# Designing a minibinder against a DUF1492 domain-containing protein

The target is a DUF1492 domain-containing protein from Agathobaculum.

Target sequence: MTEVIMSKEELEHLRSLNRELEHDLRRLHELESAVSGRTSSISGLPHIGVLQDNVSLYISIIDELKRVIMDRVLESILEYAKLNAFINGIEDPLLRQILLYRYVDDLQWRQIAAQVGGDNTASSVRKIAERYLKTLPQGTAQKT

Starting binder: DDDDDDDEERRRRFGVDAPYMLEVIEEIKEAMGDLQSEELKEAIDELEEAAKNPDDEDDDEKELRLFFKIKRIIGAELQEEAEEQ

Co-folded model of the target and the binder:
């Protein structure tokens, strides 16, 4: 009743957030390495600042990227909390596991089948998940 | 030439004003409701202390690591609960 409801679209959004965060972190590390390598390769003369134009540009890009990443991490944390409330409303333990493996761990259906075990196949876990997801709101308020 | 933006503590683009960060932390606490293990509480407390004491830790890197740590803890606890019988 007071339970949280999620749509398939919201669940897919969480997967997209996680993928974007991984990409953004890799880019951040690349940029930070470029700044460190750039300063080191100029004979370790920190007082020169090196053609400040390039270092200042990288620092500005890095700062902007960190802000984007923080906003996305916060959004993903809030989505995880919403997902937790949503999952706790599901009585079927197998369905809970399948949905978490899919939308938190971003596993492929065959990987999920291997994790849950038994006689489950990629097709069977996919059908279980998709049958349930069809019962959810479609992002619009009403079903037909 | 006064193009330096060194209002020395004012160059924040990361949105790290302590009042703003504390609002973010409260939003996380409200959202966490049922998911409040001791490990999660400790991580949130650590983030809150960093926000309150910016001269000790004015490093965006530390706050970002703490956000990711919190996210990882939540993700692990979600999986642990789902595997419970």
């Amino acid at each position: 009743m007071t339970e949280v409801i999620m749509s398939k679209e919201e669940l897919e959004h969480l997967r997209s957030l996680n993928r974007e965060l991984e990409h953004d972190l890799r880019r951040l590390h690349e940029l930070e390495s470029a700044v460190s390598g750039r300063t080191s390769s100029i004979s370790g003369l920190p007082h020169i600042g090196v053609l400040q134009d390039n270092v200042s540009l990288y620092i500005s890009i890095i700062d902007e990227l960190k802000r984007v990443i923080m906003d996305r991490v916060l959004e993903s944390i809030l989505e995880y909390a919403k997902l937790n409330a949503f999952i706790n409303g599901i009585e079927d333990p197998l369905l809970r596991q399948i949905l978490l493996y899919r939308y938190v761990d971003d596993l492929q259906w065959r990987q999920i089948a291997a994790q849950v075990g038994g006689d489950n196949t990629a097709s069977s876990v996919r059908k279980i998940a998709e049958r349930y997801l069809k019962t959810l709101p479609q992002g619009t308020a009403q079903k037909t | 030439d006064d193009d330096d933006d060194d209002d020395e503590e004012r160059r924040r683009r990361f949105g790290v004003d302590a009042p703003y960060m504390l609002e973010v932390i409260e939003e996380i606490k409200e959202a966490m409701g049922d998911l409040q293990s001791e490990e999660l509480k400790e991580a949130i407390d650590e983030l809150e202390e960093a926000a309150k004491n910016p001269d000790d830790e004015d490093d965006d890197e530390k706050e970002l690591r703490l956000f990711f740590k919190i996210k990882r803890i939540i993700g692990a606890e979600l999986q642990e609960e789902a595997e419970e019988q």

All structures and effects described here come from computational prediction, so real binding may differ.

## Helix 3 and the patch around target Tyr80

Round 1 changes binder Lys71 to Glu. The lysine hydrogen-bonds to target Asn18 and Tyr80 and lies against Leu21, Ser76 and Ile77. The replacement is predicted to be damaging. Glutamate hydrogen-bonds to Ser76 and Tyr80 but loses Asn18 and Leu21, probably because it is too short to span the site.

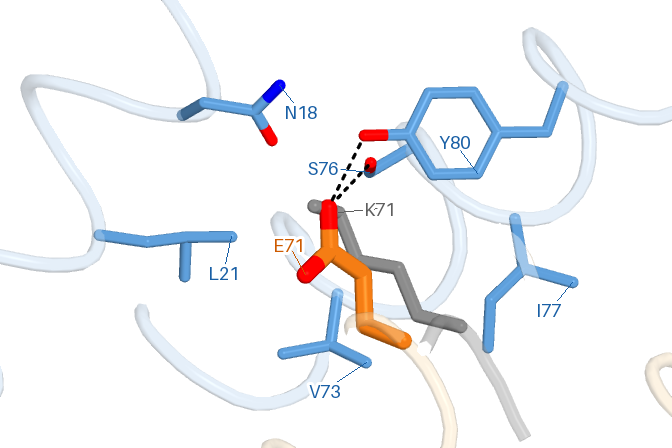
Lys71 to Glu near target Asn18, Leu21, Ser76 and Tyr80, with the old side chain gray, the new one orange and target residues blue. Here and below, any dashes link polar atoms that lie close in one sampled model; the text goes by what most predictions agree on, which may be fewer bonds.

Round 2 takes binder Gly75 to Ala, where the glycine only grazes target Tyr80. Predicted affinity is about the same. Alanine brushes Tyr80 and Val104, so its methyl group seems to fit without adding much. The starting design remains the parent, the best design so far, on which each round builds.

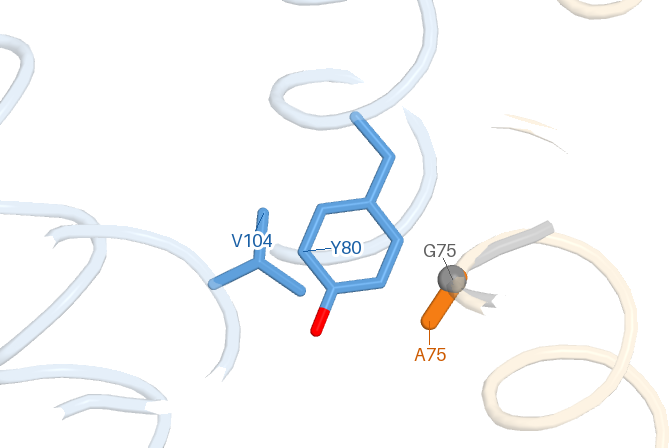
Gly75 to Ala beside target Tyr80 and Val104.

Round 3 combines binder Ala31 to Leu with Lys71 to Arg. Ala31, on helix 1, hardly reaches target Leu78 and Ala81, while Lys71 bridges Asn18 and Tyr80. The modelled interaction gets stronger, and this design becomes the parent. Leu31 rests against target Ala81 and Lys82, and Arg71 hydrogen-bonds to Asn18, Ser76 and Tyr80. Leucine plausibly fills empty space, while arginine combines reach with extra hydrogen-bond donors, but their contributions cannot be separated.

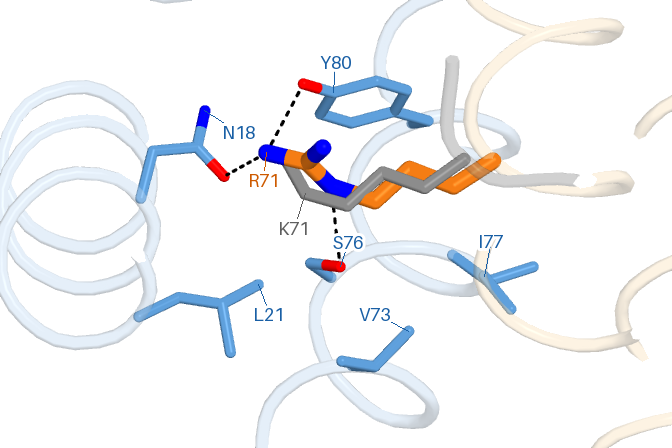
Lys71 to Arg among target Asn18, Ser76, Ile77 and Tyr80.

Round 4 pairs binder Phe67 to Tyr with Leu78 to Glu. Phe67 sits against target Met70, Val73, Leu74 and Ile77, and binder Leu78 against Tyr80, Leu83, Asn84 and Leu100. Together they are predicted to be severely damaging. The model no longer places the binder with confidence. Burying either a hydroxyl or a charge in these mostly nonpolar patches could be costly, and either replacement might be responsible.

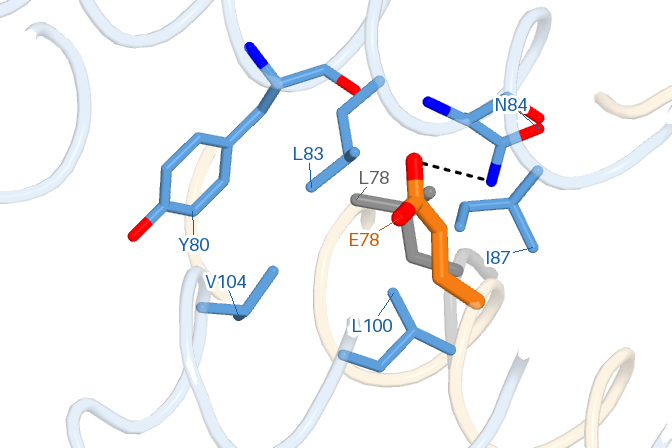
Leu78 to Glu near target Tyr80, Leu83, Asn84 and Leu100.

## The binder's C-terminal stretch

In round 5, binder Gln85 goes to Trp. This terminal glutamine has only glancing contact with target Pro93 and Arg96. Predicted affinity is much lower. Tryptophan finds no lasting partner, and binder Met21, Glu81 and Ala82 lose contacts with target Leu74, Asn88 and Arg96, respectively. The bulky ring may disturb how the binder sits, though the contacts do not show how.

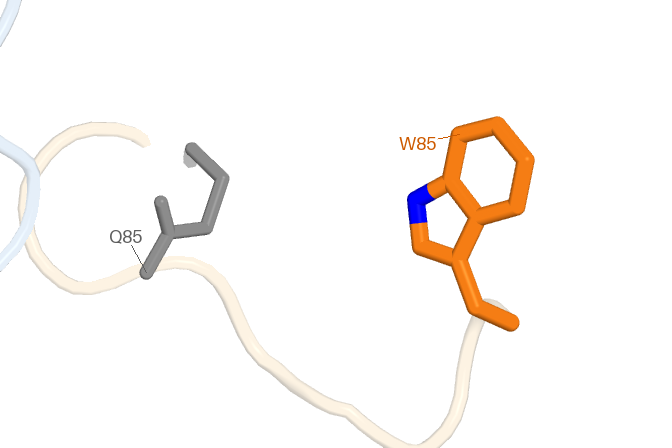
Gln85 to Trp, with the old binder laid onto the new pose and no target residue close enough to draw.

Round 6 turns binder Gln79 to Val, at a position that skims target Leu100 and Tyr101 in the parent. The modelled interaction gets weaker. Valine does settle against Tyr101, but binder Arg71 loses its hydrogen bond to target Tyr80, and binder Glu61 its salt bridge to Lys66. Beta-branched valine is a poorer helix former, so it may shift helix 3.

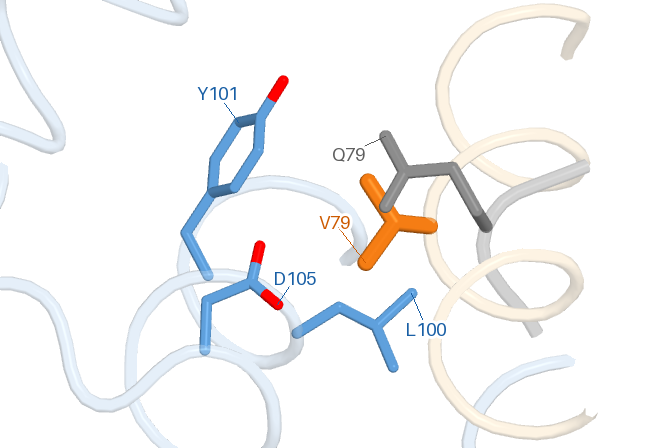
Gln79 to Val beside target Leu100, Tyr101 and Asp105.

Round 7 changes binder Ile74 to Asn. The isoleucine leans on the ring of target Tyr80. The replacement is predicted to be very damaging, and no reliable bound arrangement emerges. Asparagine is polar and fits helices poorly, so it probably undermines both the hydrophobic contact and the helix presenting it.

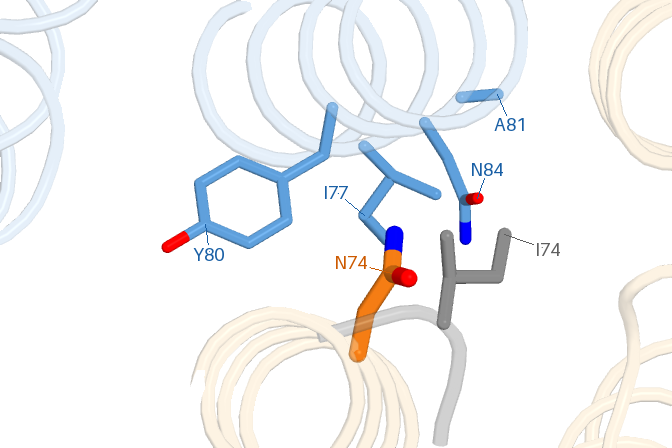
Ile74 to Asn near target Ile77, Tyr80, Ala81 and Asn84.

## Helix 1 and the surface around target Asn84

Round 8 takes binder Tyr20 to Arg, on helix 1, where the tyrosine lies against target Leu74. This is predicted to be advantageous, and Arg20 joins Leu31 and Arg71 in the parent. Arginine keeps the Leu74 contact and adds a salt bridge to target Asp71. It likely suits this boundary because its hydrocarbon stem can cover leucine while its charged tip reaches the acid. Elsewhere, binder Arg13 gains contact with target Asp63, and binder Glu81 with Ile87 and the Asn88 backbone.

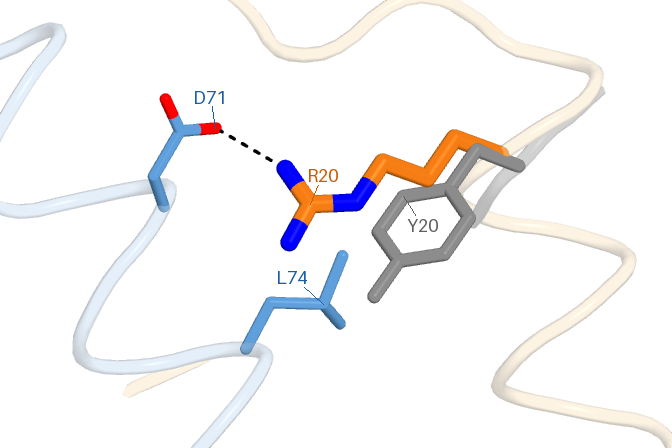
Tyr20 to Arg beside target Asp71 and Leu74.

Round 9 changes binder Leu78 to Val. Leucine here touches target Tyr80, Leu83, Asn84, Ile87 and Leu100. Predicted affinity is lower. Valine no longer reaches Tyr80 or Ile87, and distant binder Phe14 loses Arg67 and Met70. Being hydrophobic is apparently not enough, and the pocket seems to need leucine's length too.

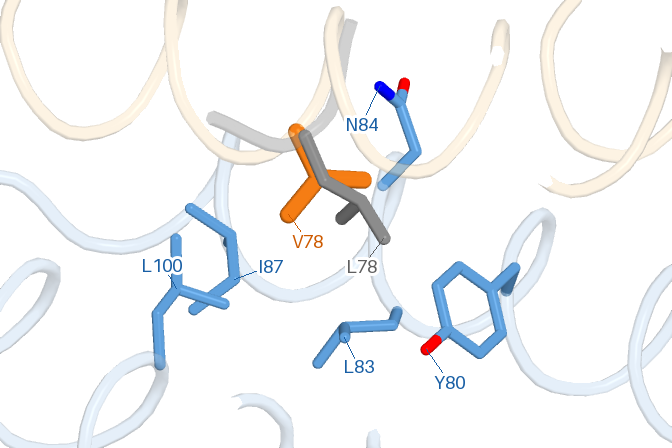
Leu78 to Val among target Tyr80, Leu83, Asn84, Ile87 and Leu100.

In round 10, binder Glu81 goes to Asn. Glutamate hydrogen-bonds to target Asn84 and the Asn88 backbone and touches Ile87, while its own backbone bonds to Arg96. The replacement is predicted to be tolerated, with no clear gain, so the parent keeps Glu81. Asparagine retains the Asn84 and Arg96 bonds but lets go of Ile87 and Asn88, suggesting that those contacts and the negative charge matter little.

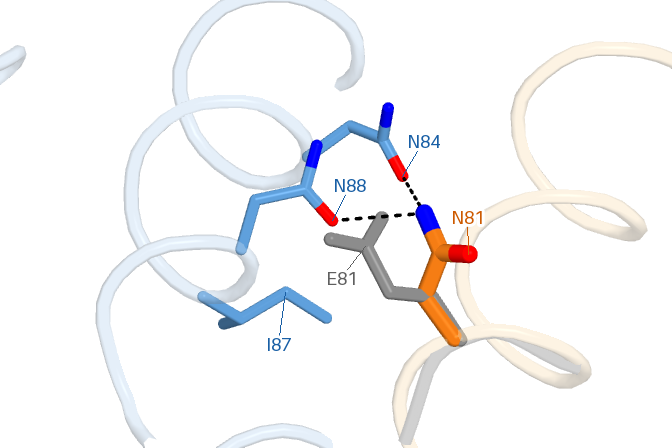
Glu81 to Asn near target Asn84, Ile87 and Asn88.

## The binder's loops and helix 3

Round 11 combines binder Phe14 to Met with Arg71 to Tyr. Phe14, in a loop, covers target Asp63, Lys66, Arg67 and Met70, while Arg71 hydrogen-bonds to Asn18, Ser76 and Tyr80. The modelled interaction gets weaker. Methionine makes no stable contact, and binder Arg13 loses its salt bridge to Asp63. Tyr71 fits against the surrounding target residues but hydrogen-bonds only to Asn18. Either the loosened loop or the missing hydrogen bonds could explain the result.

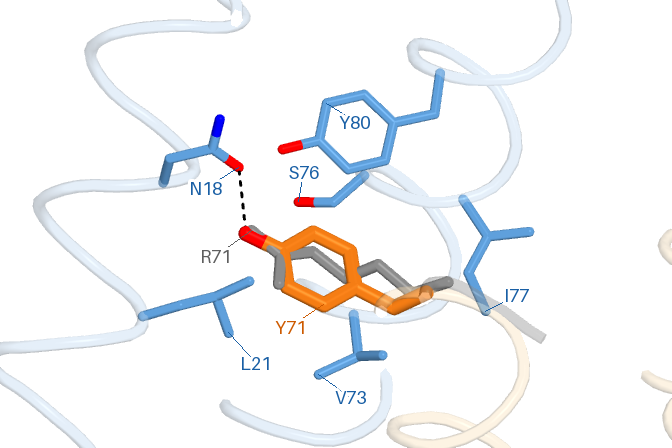
Arg71 to Tyr among target Asn18, Leu21, Ser76, Ile77 and Tyr80.

Round 12 turns binder Leu35 to Gln, in a loop where leucine meets target Ala85 and Asn88. Predicted affinity is essentially unchanged, and the parent stays. Glutamine only brushes Asn84 and Asn88, so close packing at this edge appears dispensable.

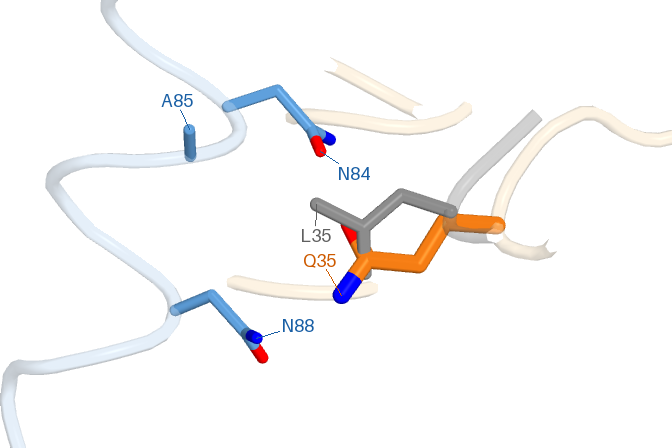
Leu35 to Gln beside target Asn84, Ala85 and Asn88.

Round 13 changes binder Arg13 to Ile. Arginine forms a salt bridge with target Asp63, despite sitting near the positive Lys66, and its backbone hydrogen-bonds to Arg67. The modelled interaction gets far weaker. Isoleucine still touches Asp63 but makes neither bond, and binder Phe14 loses Asp63, Lys66 and Arg67. The charge pair probably anchors the loop and holds its aromatic neighbour in place.

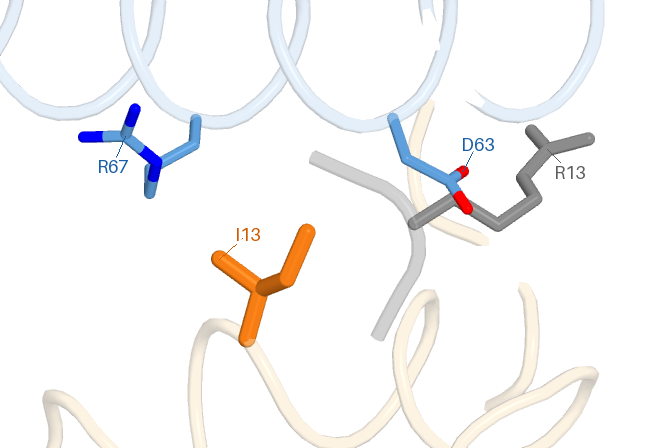
Arg13 to Ile near target Asp63 and Arg67, with the old binder laid onto the new pose.

Round 14 pairs binder Phe14 to Glu with Glu84 to Trp. Phe14 lies across target Asp63, Lys66, Arg67 and Met70, and Glu84 makes a backbone hydrogen bond to Arg96. The combination is predicted to be damaging. Glu14 finds no steady partner despite the nearby basic residues, Trp84 only grazes Arg96, and the Arg13 salt bridge disappears again. This fits a need for a ring at position 14, although neither replacement there is tested alone.

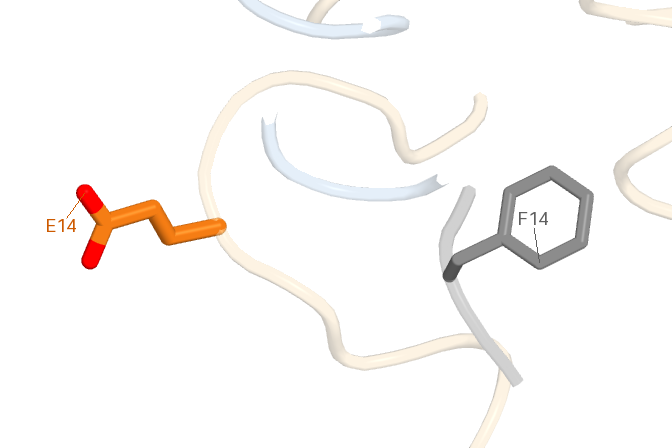
Phe14 to Glu, with the old binder laid onto the new pose and no target residue close enough to draw.

In round 15, binder Ala82 goes to Tyr. Alanine nestles against target Arg96 and Gln97. Predicted affinity is lower. Tyrosine reaches Leu100 and Tyr101 and hydrogen-bonds to Asp105, but it leaves Arg96. Binder Glu81 also loses its bond to Asn84, and Arg13 its hold on Asp63. The larger ring may win its local contacts by displacing the rest of the binder.

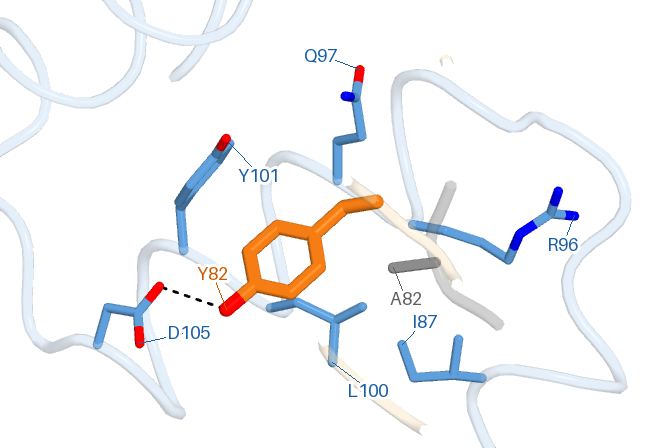
Ala82 to Tyr near target Arg96, Gln97, Leu100, Tyr101 and Asp105.

Round 16 changes binder Glu61 to Tyr, where glutamate forms a salt bridge with target Lys66. The replacement is predicted to be strongly damaging. Tyrosine rests against Lys66 and hydrogen-bonds to target Glu32, but the charge pair is gone, and binder Arg13 and Phe14 both lose Asp63. Glu61 may help by offsetting the charge of Lys66 near Arg13. Tyrosine's bulk could also contribute, since round 6 loses the same bridge at a smaller cost.

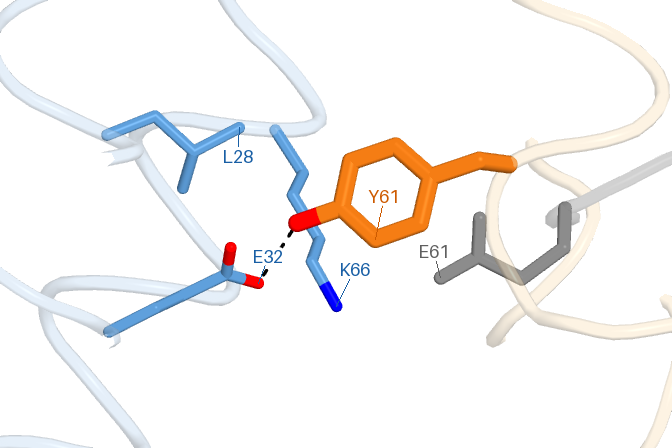
Glu61 to Tyr among target Leu28, Glu32 and Lys66.

## What this target wants from a binder

The best design is the parent from round 8, carrying Tyr20 to Arg, Ala31 to Leu and Lys71 to Arg. Its predicted affinity is much higher than that of the starting design, and its interface is modelled with confidence.

Final binder: DDDDDDDEERRRRFGVDAPRMLEVIEEIKELMGDLQSEELKEAIDELEEAAKNPDDEDDDEKELRLFFKIRRIIGAELQEEAEEQ

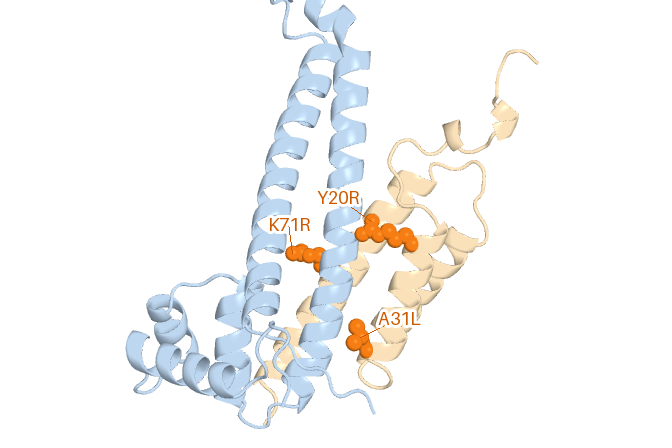
The final complex, with the target pale blue, the binder pale orange and the side chains that differ from the start as orange spheres.

The predictions favor a hydrophobic core on helix 3, with binder Phe67 against target Met70, Val73, Leu74 and Ile77, binder Ile74 on Tyr80, and a full-length leucine at binder position 78 reaching Leu83, Ile87 and Leu100. Binder Phe68, Val24 and Ile28 extend this surface but are untested. Leu31 against target Ala81 and Lys82 is favored jointly with Arg71, a long hydrogen-bond donor linking Asn18, Ser76 and Tyr80.

Around the core, the predictions favor complementary charges: binder Arg20 with target Asp71, Arg13 with Asp63, and Glu61 with Lys66. An aromatic Phe14 beside Arg13 also looks worth keeping. Binder positions 35, 75 and 81 tolerate the modest replacements tried.

The predictions argue against polar or shorter residues in the hydrophobic core, glutamate at binder position 71, valine at 79, and large aromatics at 61, 82 or 85. Several of these make new local contacts while others disappear far away, so judge each replacement by the whole modelled interface.